A binder for this site on adenine phosphoribosyltransferase, from an unclassified Candidatus Kentron, has to satisfy several kinds of chemistry at once. An exposed strand edge offers backbone hydrogen bonds, aromatic and aliphatic side chains lie beside it, and charged groups line the margins. Covering nonpolar surface is generally favorable, but any polar group stripped of water needs a new partner.

The target sequence is: MGKYYRTTDVCLNPLLFQEIIKQLADAVSEYRAEYIASLDSRGHLYGATVAAHLGLPLLCIQKGGKIPGPTLQESYSMVYGQGKILEIPANLGLEGRKVAVIDDAIATGGSMLAACKLMERTGLTVVYCLSPFNDTRHEKRRVPAFKRKYLPITRTWYDLAD

The starting design, a 70-residue minibinder, is: MSESSLIIKPNKNVSEKSKKAMAEFLRELVSNGSEVIEIFIKKIPEGEKVDKIILREYKDGSHKIIIKTS

In silico complex, binder last:
């Protein structure tokens, strides 16, 4: 598993955090998303703030084992590490709605791919994938399915490199 | 002596206001010393200490933080 950048320190600076939220919110509005989905745990910091700002519903995509009742699950792998599972409640009844999927950073795109697959399986249409940070250290290890299907509808703001 | 770095590059989607806020944030991080740098960058190898931290700022809003250890 590659090390994550500790991007949550951005949240300690209110002006920077506000500008990042404004940019994410503008992108969501541009494509008229009706729902926001965010990934556990750091993606929720951005997704919840944007959803509240825009008055949109938030789907919290969670790591496996946290949701009571029936779930839909997708697995993904990291560069070094064990497979991880993302889940949402089953039977949400959201078919035909547009969703923007938000996470804090994209590296290989594996977790974003799993999140997008979950959205499609609920009948939602993913119109945008958003992430303030792009971890360029792993660009050559991007998951092929993510690169092919979702990267073209992905927007990032800051490229991180060594 | 060892050296590590982090490059933070705004892409075309970043507003001028966001670039300014990022620059101010990074200046504060570097002025606060080695503990803050581990927060955003690589963990410093055990048994080494920070000798110098350099922040390079570029006209396009990119920043490079260089950490020298021994």
């Amino acid at each position: 598993m590659g090390k994550y950048y500790r991007t949550t320190d951005v949240c300690l600076n209110p002006l920077l955090f506000q500008e990042i939220i404004k940019q994410l919110a503008d992108a969501v509005s541009e494509y008229r998303a009706e729902y926001i989905a965010s990934l556990d745990s750091r993606g929720h910091l951005y997704g919840a703030t944007v959803a509240a700002h825009l008055g949109l519903p938030l789907l919290c995509i969670q790591k496996g084992g946290k949701i009571p009742g029936p779930t839909l699950q997708e697995s993904y792998s990291m560069v070094y590490g064990q497979g991880k599972i993302l889940e949402i409640p089953a039977n949400l009844g959201l078919e035909g709605r547009k969703v923007a999927v938000i996470d804090d950073a994209i590296a290989t795109g594996g977790s974003m791919l799993a999140a997008c697959k979950l959205m499609e399986r609920t009948g939602l249409t993913v119109v945008y994938c958003l992430s303030p940070f792009n971890d360029t250290r792993h660009e050559k290890r991007r998951v092929p399915a993510f690169k092919r299907k979702y990267l073209p509808i992905t927007r990032t703001w800051y490229d991180l490199a060594d | 002596m060892s050296e590590s770095s982090l490059i933070i590059k705004p892409n075309k989607n970043v507003s001028e206001k966001s670039k300014k806020a990022m620059a101010e944030f990074l200046r504060e991080l570097v002025s606060n010393g080695s503990e803050v740098i581990e927060i955003f960058i690589k963990k410093i190898p055990e048994g080494e200490k920070v000798d110098k931290i350099i922040l390079r700022e570029y006209k396009d809003g990119s920043h490079k933080i260089i950490i020298k250890t021994s």

Every structure and every effect on binding described here is a computational prediction, not a measurement.

At the start, the binder's first strand and the following loop pair with the backbone of target W157, D159 and A161, while its first helix lies across target L16. Each variant is made from the working design, the best one so far. Target residues are labelled as such, and all others belong to the binder.

S5->T + E35->K is expected to enhance affinity. Position 5, in the first strand, only grazes target A161 and D162 as either serine or threonine, and position 35, in the second helix, has no lasting target contact before or after. Threonine's preference for strands or the altered charge may help, but the contacts do not explain the gain or separate the mutations. Both enter the working design.

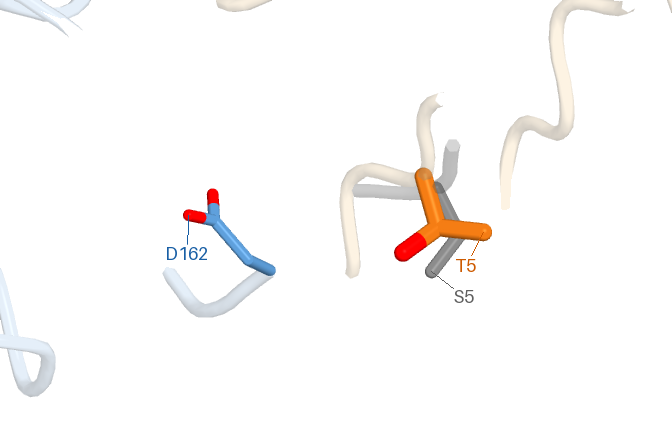
S5->T near target D162, with the old side chain in gray, the new one in orange and the target's residues in blue. Only one of the repeated predictions is pictured each time, with dashes for its possible hydrogen bonds; the discussion ignores those that don't recur across predictions.

With K9->Q, predicted binding is greatly reduced. Glutamine keeps this strand position's backbone hydrogen bond to target D159, yet the binder shifts: S15 loses a hydrogen bond to target Q23, I39 stops packing against target D9, and M22 meets target F133. Lysine's charge may suit the acidic end of the target strand, although it forms no modelled salt bridge.

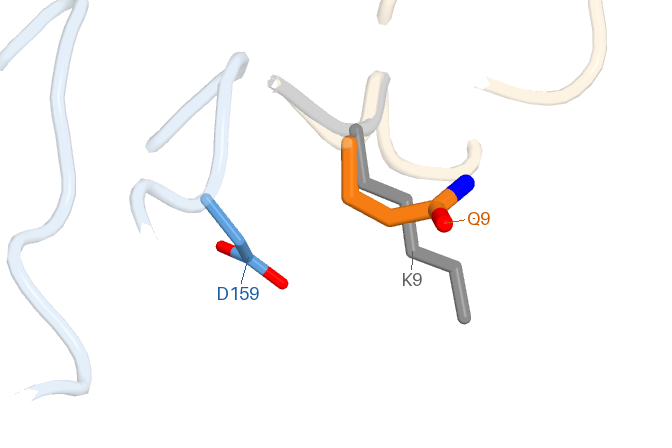
K9->Q beside target D159.

K17->N leaves predicted binding about unchanged. In the first helix, asparagine still touches target E19 but gives up lysine's salt bridge to it, while the F40 backbone gains a hydrogen bond to target D9. The bridge seems either dispensable or compensated for, and the working design keeps K17.

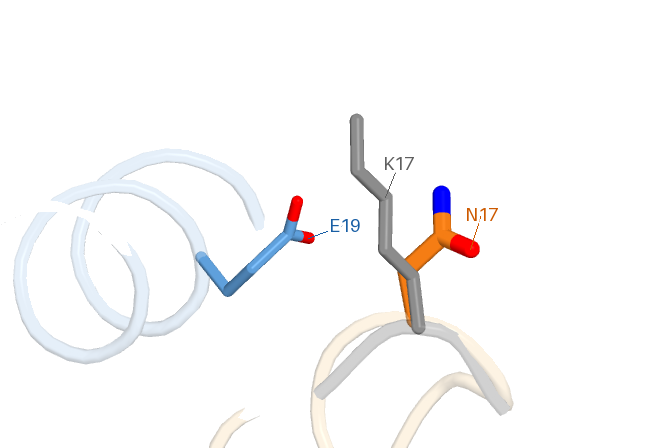
K17->N beside target E19.

E38->K comes out far behind in the prediction. The glutamate, in the second helix, lightly touches target R6 and D9, whereas lysine holds no lasting contact. The binder shifts, with the same contacts gained and lost elsewhere as for K9->Q. Placing a positive charge near the target's arginine is a plausible cause.

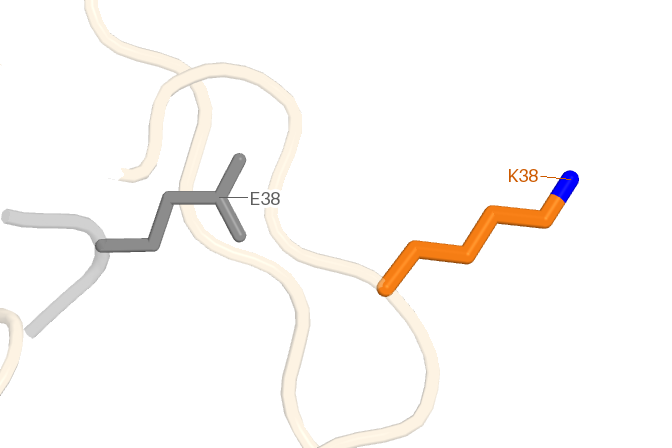
E38->K with the old binder overlaid on the new pose, and no target residue near enough to draw.

K9->V is expected to reduce affinity sharply. The backbone bond to target D159 again survives, and the binder again shifts, losing the same S15 and I39 contacts. Valine favors strands and glutamine is long and polar, but neither replaces lysine, which strengthens the inference that charge matters here.

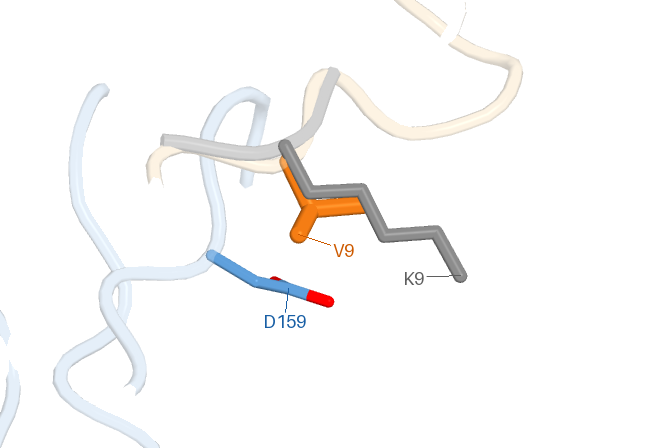
K9->V beside target D159.

For I8->S + F40->M, predicted binding falls steeply. Strand residue I8 rests against target Y158 and L160, which serine only skims. In the working design, loop residue F40 nestles among target Y5, T7, V10, F133 and L160 and shares a backbone hydrogen bond with target R6; methionine merely brushes target R6 and D9. Both mutations give up nonpolar packing, so neither can take the blame alone.

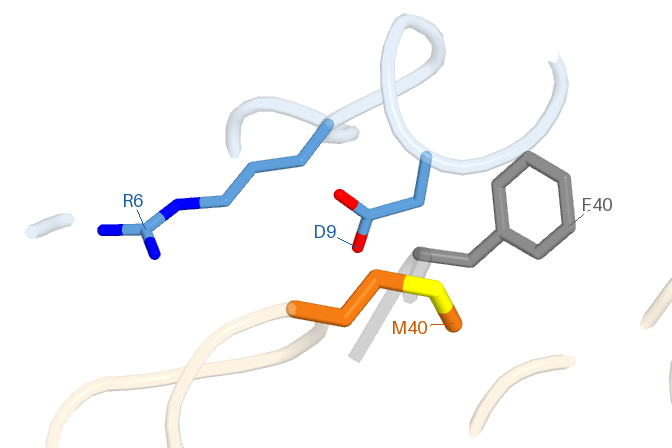
F40->M near target R6 and D9, with the old binder overlaid on the new pose.

A21->L comes out about level in the prediction. Alanine in the first helix touches target L16, and leucine extends that contact to target L15 and E19, while S15 gains a hydrogen bond to target E19. There is evidently room, but more contact need not mean a better design, and A21 stays.

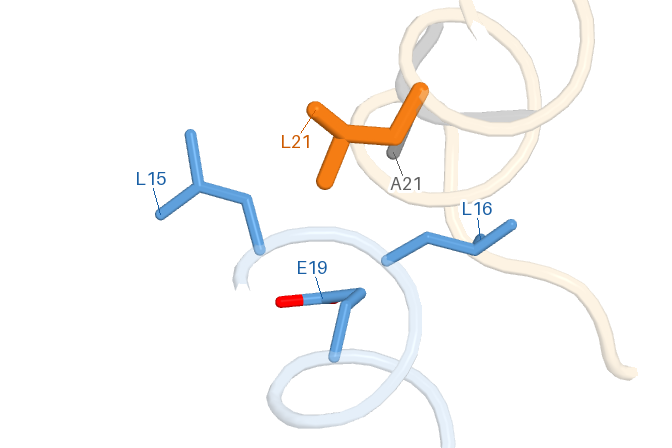
A21->L with target L15, L16 and E19.

F25->Y + E28->Q greatly reduces predicted binding. F25, in the first helix, lies against target D9, V10, N13 and L16. Tyrosine trades the packing on target D9 for a hydrogen bond to its backbone, while position 28 grazes target N13 either way. The new bond may not repay the cost of removing water from the hydroxyl, or the lost charge may matter; the pair leaves this open.

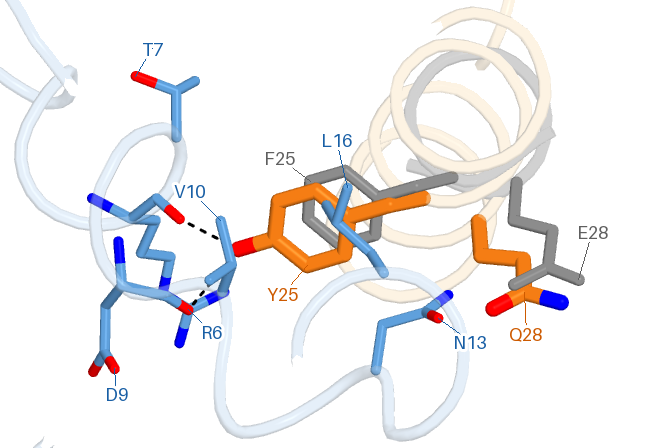
F25->Y + E28->Q with target R6, T7, D9, V10, N13 and L16.

A21->R + F40->Y falls far behind in the prediction. The binder cannot be placed reliably, so there are no new contacts to interpret. Arginine brings a charge to where alanine meets target L16, and tyrosine adds a hydroxyl to a ring in largely nonpolar surroundings. Either could be disruptive.

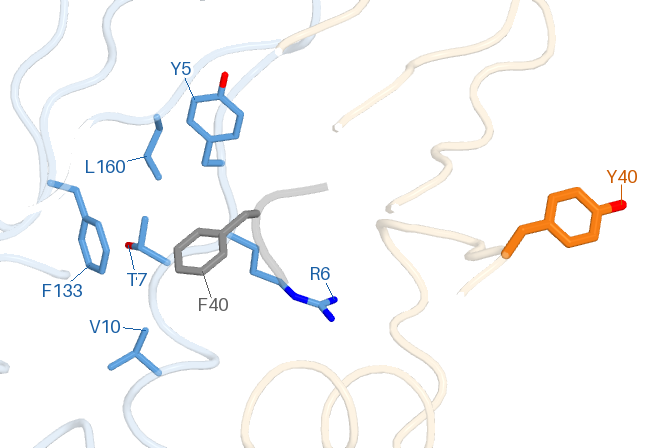
F40->Y overlaid on the earlier design's pose, with target Y5, R6, T7, V10, F133 and L160.

A large loss of affinity is expected from M22->E + I37->V. M22 reaches from the first helix to target L16 and Y158, while I37, in the second, only skims target R6 and D9. The variant has no dependable placement. Burying a carboxylate in methionine's nonpolar setting is probably costly, though that mutation is not tested alone.

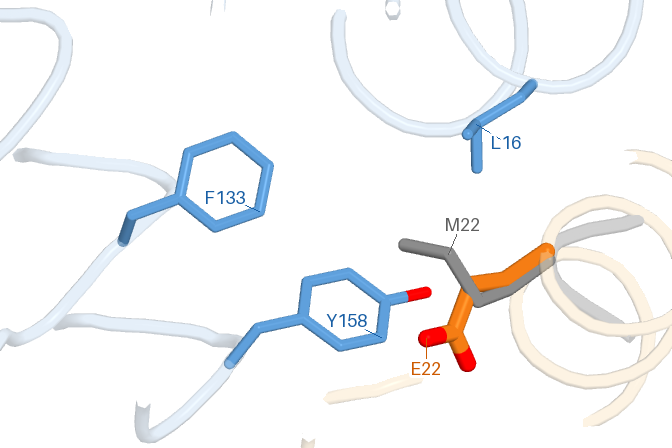
M22->E with target L16, F133 and Y158.

P10->I strongly reduces predicted binding. Proline ends the first strand against target Y158, and with isoleucine the arrangement of the complex becomes uncertain. Both residues are nonpolar, so proline's compact shape or its restraint on the backbone may be what counts.

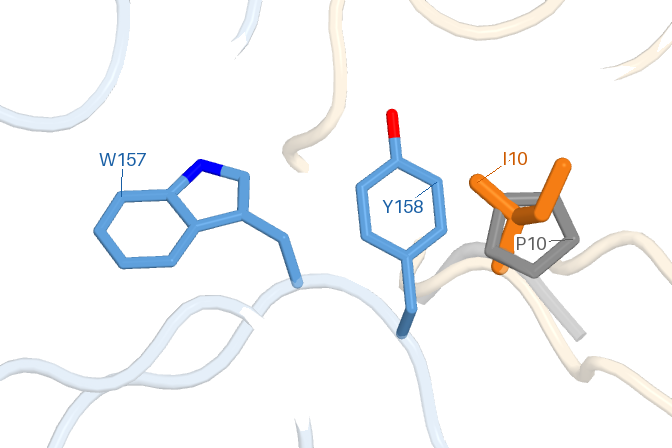
P10->I with target W157 and Y158.

With M22->V, the design comes out far behind in the prediction. No trustworthy pose emerges here either. Valine is short, branched near the backbone and less suited to helices, which suggests that reaching target L16 and Y158 takes length and flexibility as well as hydrophobicity.

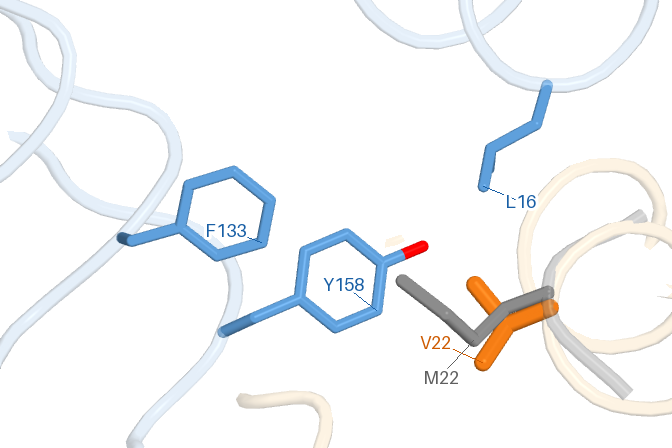
M22->V with target L16, F133 and Y158.

L6->Q + F40->Y is expected to reduce affinity greatly. Glutamine preserves the strand's contact with target Y5, but tyrosine keeps none of phenylalanine's contacts, and I39 loses its packing against target D9. Suspicion falls on position 40, although every variant that alters it also carries a second mutation.

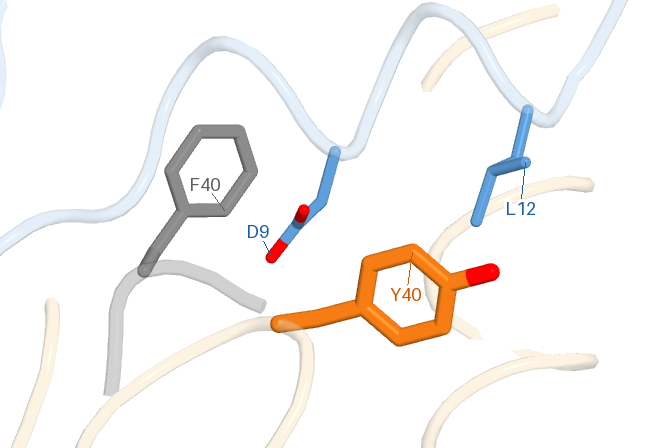
F40->Y with target D9 and L12, the old binder overlaid on the new pose.

K9->Q + A21->I lowers predicted binding by a wide margin. The pose is too uncertain to say what becomes of the contacts with target D159 and L16. K9->Q causes a large loss by itself, so the pair tells little about isoleucine at position 21.

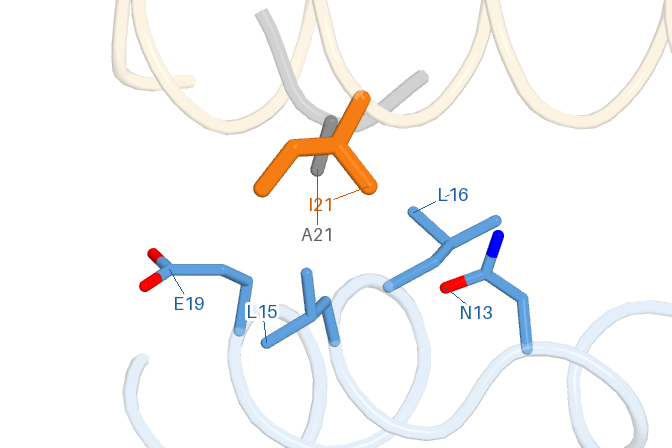
A21->I with target N13, L15, L16 and E19.

With I39->Y, predicted binding is essentially unchanged. In the working design, this loop isoleucine touches target D9 and V10, and its backbone hydrogen-bonds to the former. Tyrosine lies against target R6 instead, while F40 picks up contact with target D9. The exchange appears even and is not carried forward.

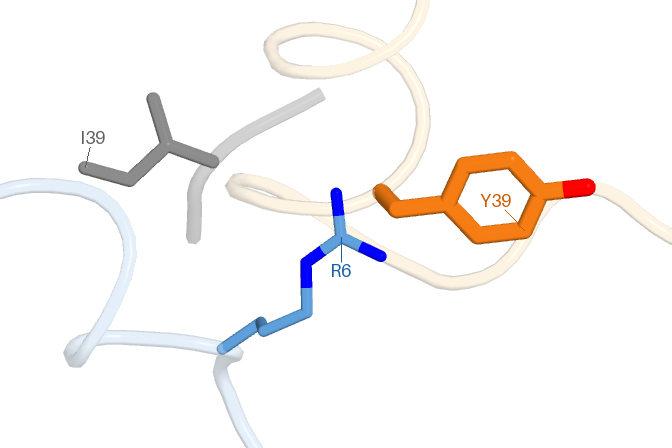
I39->Y beside target R6, with the old binder overlaid on the new pose.

I41->G comes out ahead in the prediction. Isoleucine at this loop position has no lasting target contact, and glycine only brushes target R6, so direct contact hardly explains the gain. Glycine allows backbone angles that other residues resist, which may help neighboring F40 settle against the target. The mutation joins the working design.

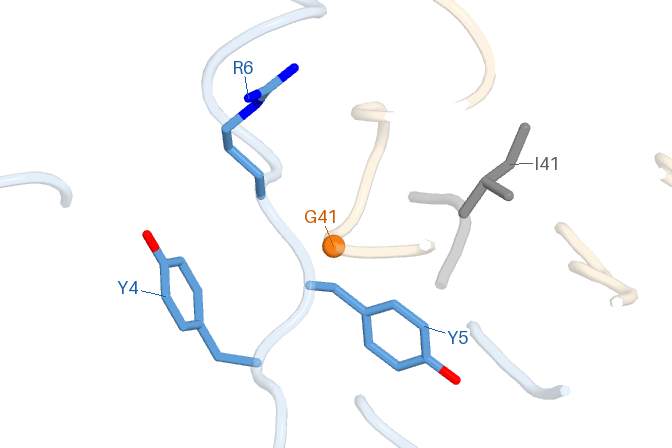
I41->G with target Y4, Y5 and R6, the old binder overlaid on the new pose.

N11->L is expected to reduce affinity. Just past the first strand, the asparagine side chain hydrogen-bonds to target T156 and to the backbones of target T156 and W157. Leucine keeps the bond between backbones at target W157 and rests against target W157 and D159, but its side chain cannot hydrogen-bond. N13, S15 and E38 also each lose a hydrogen bond, suggesting that asparagine supports a wider polar network.

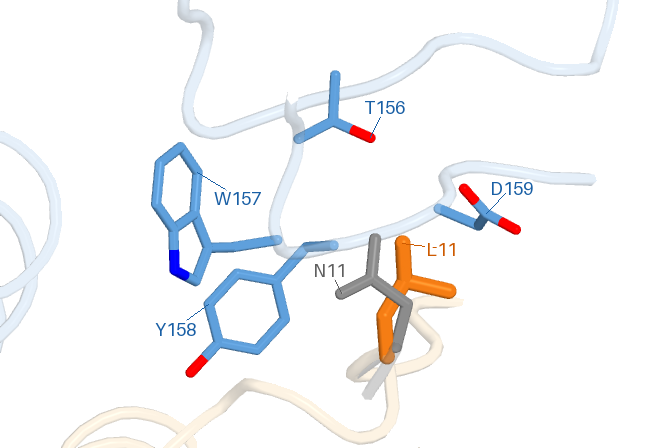
N11->L with target T156, W157, Y158 and D159.

I7->L makes little difference to predicted binding. Either strand residue lies against target A161 and pairs with its backbone, although F40 loses touch with target L160 in the variant. The exact branching seems unimportant here, and I7 stays.

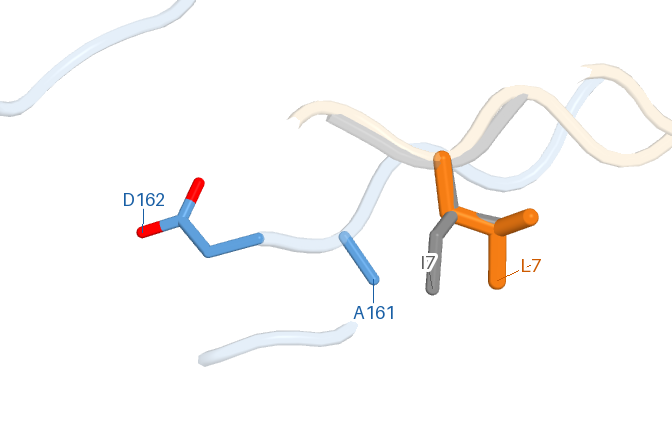
I7->L with target A161 and D162.

For P10->Y, predicted binding is greatly reduced. Tyrosine still meets target Y158, but I8 no longer does, and N13 and S15 lose hydrogen bonds to target W157 and Q23, respectively. Together with the isoleucine result, this suggests that proline sets the local shape on which neighboring contacts depend.

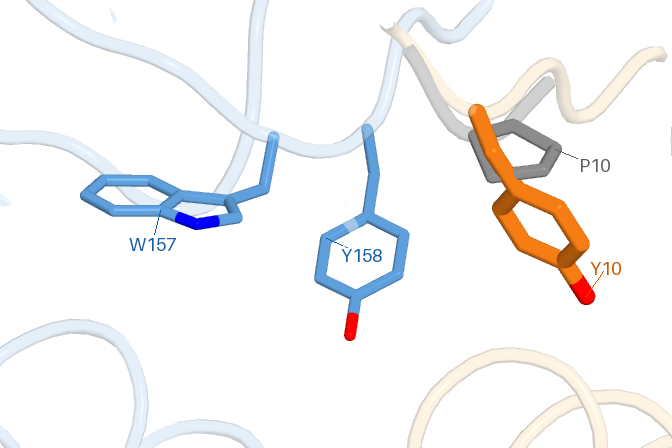
P10->Y with target W157 and Y158.

The best design overall carries S5->T + E35->K + I41->G. It comes out far ahead of the start in the prediction, and its interface is modelled with confidence. Its sequence is: MSESTLIIKPNKNVSEKSKKAMAEFLRELVSNGSKVIEIFGKKIPEGEKVDKIILREYKDGSHKIIIKTS

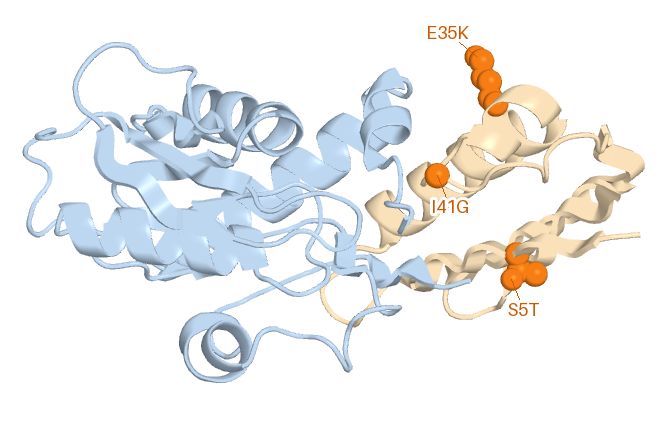
The whole final complex, with the target in pale blue, the binder in pale orange and the side chains that differ from the start as orange spheres.

None of the three mutated residues makes a substantial target contact. Compared with the start, however, F40 sits in its nonpolar hollow, E38 forms a salt bridge with target R6, and K42 forms one with target D162, so the gains are probably indirect.

Against this target, the predictions favor a strand and loop whose backbone pairs with target W157, D159 and A161, with lysine at position 9, proline at 10 and a hydrogen-bonding asparagine at 11. They favor a long nonpolar side chain at 22, glutamate over lysine at 38 and glycine over isoleucine at 41. Isoleucine at 8 and phenylalanine at 25 and 40 also appear to carry the interface, though that evidence comes from paired mutations. Positions 7, 17, 21 and 39 each tolerate a replacement without benefit. The predictions argue against removing the charge at 9, replacing the proline, trading hydrogen bonds for nonpolar contact at 11, and shortening the main nonpolar anchors or making them more polar.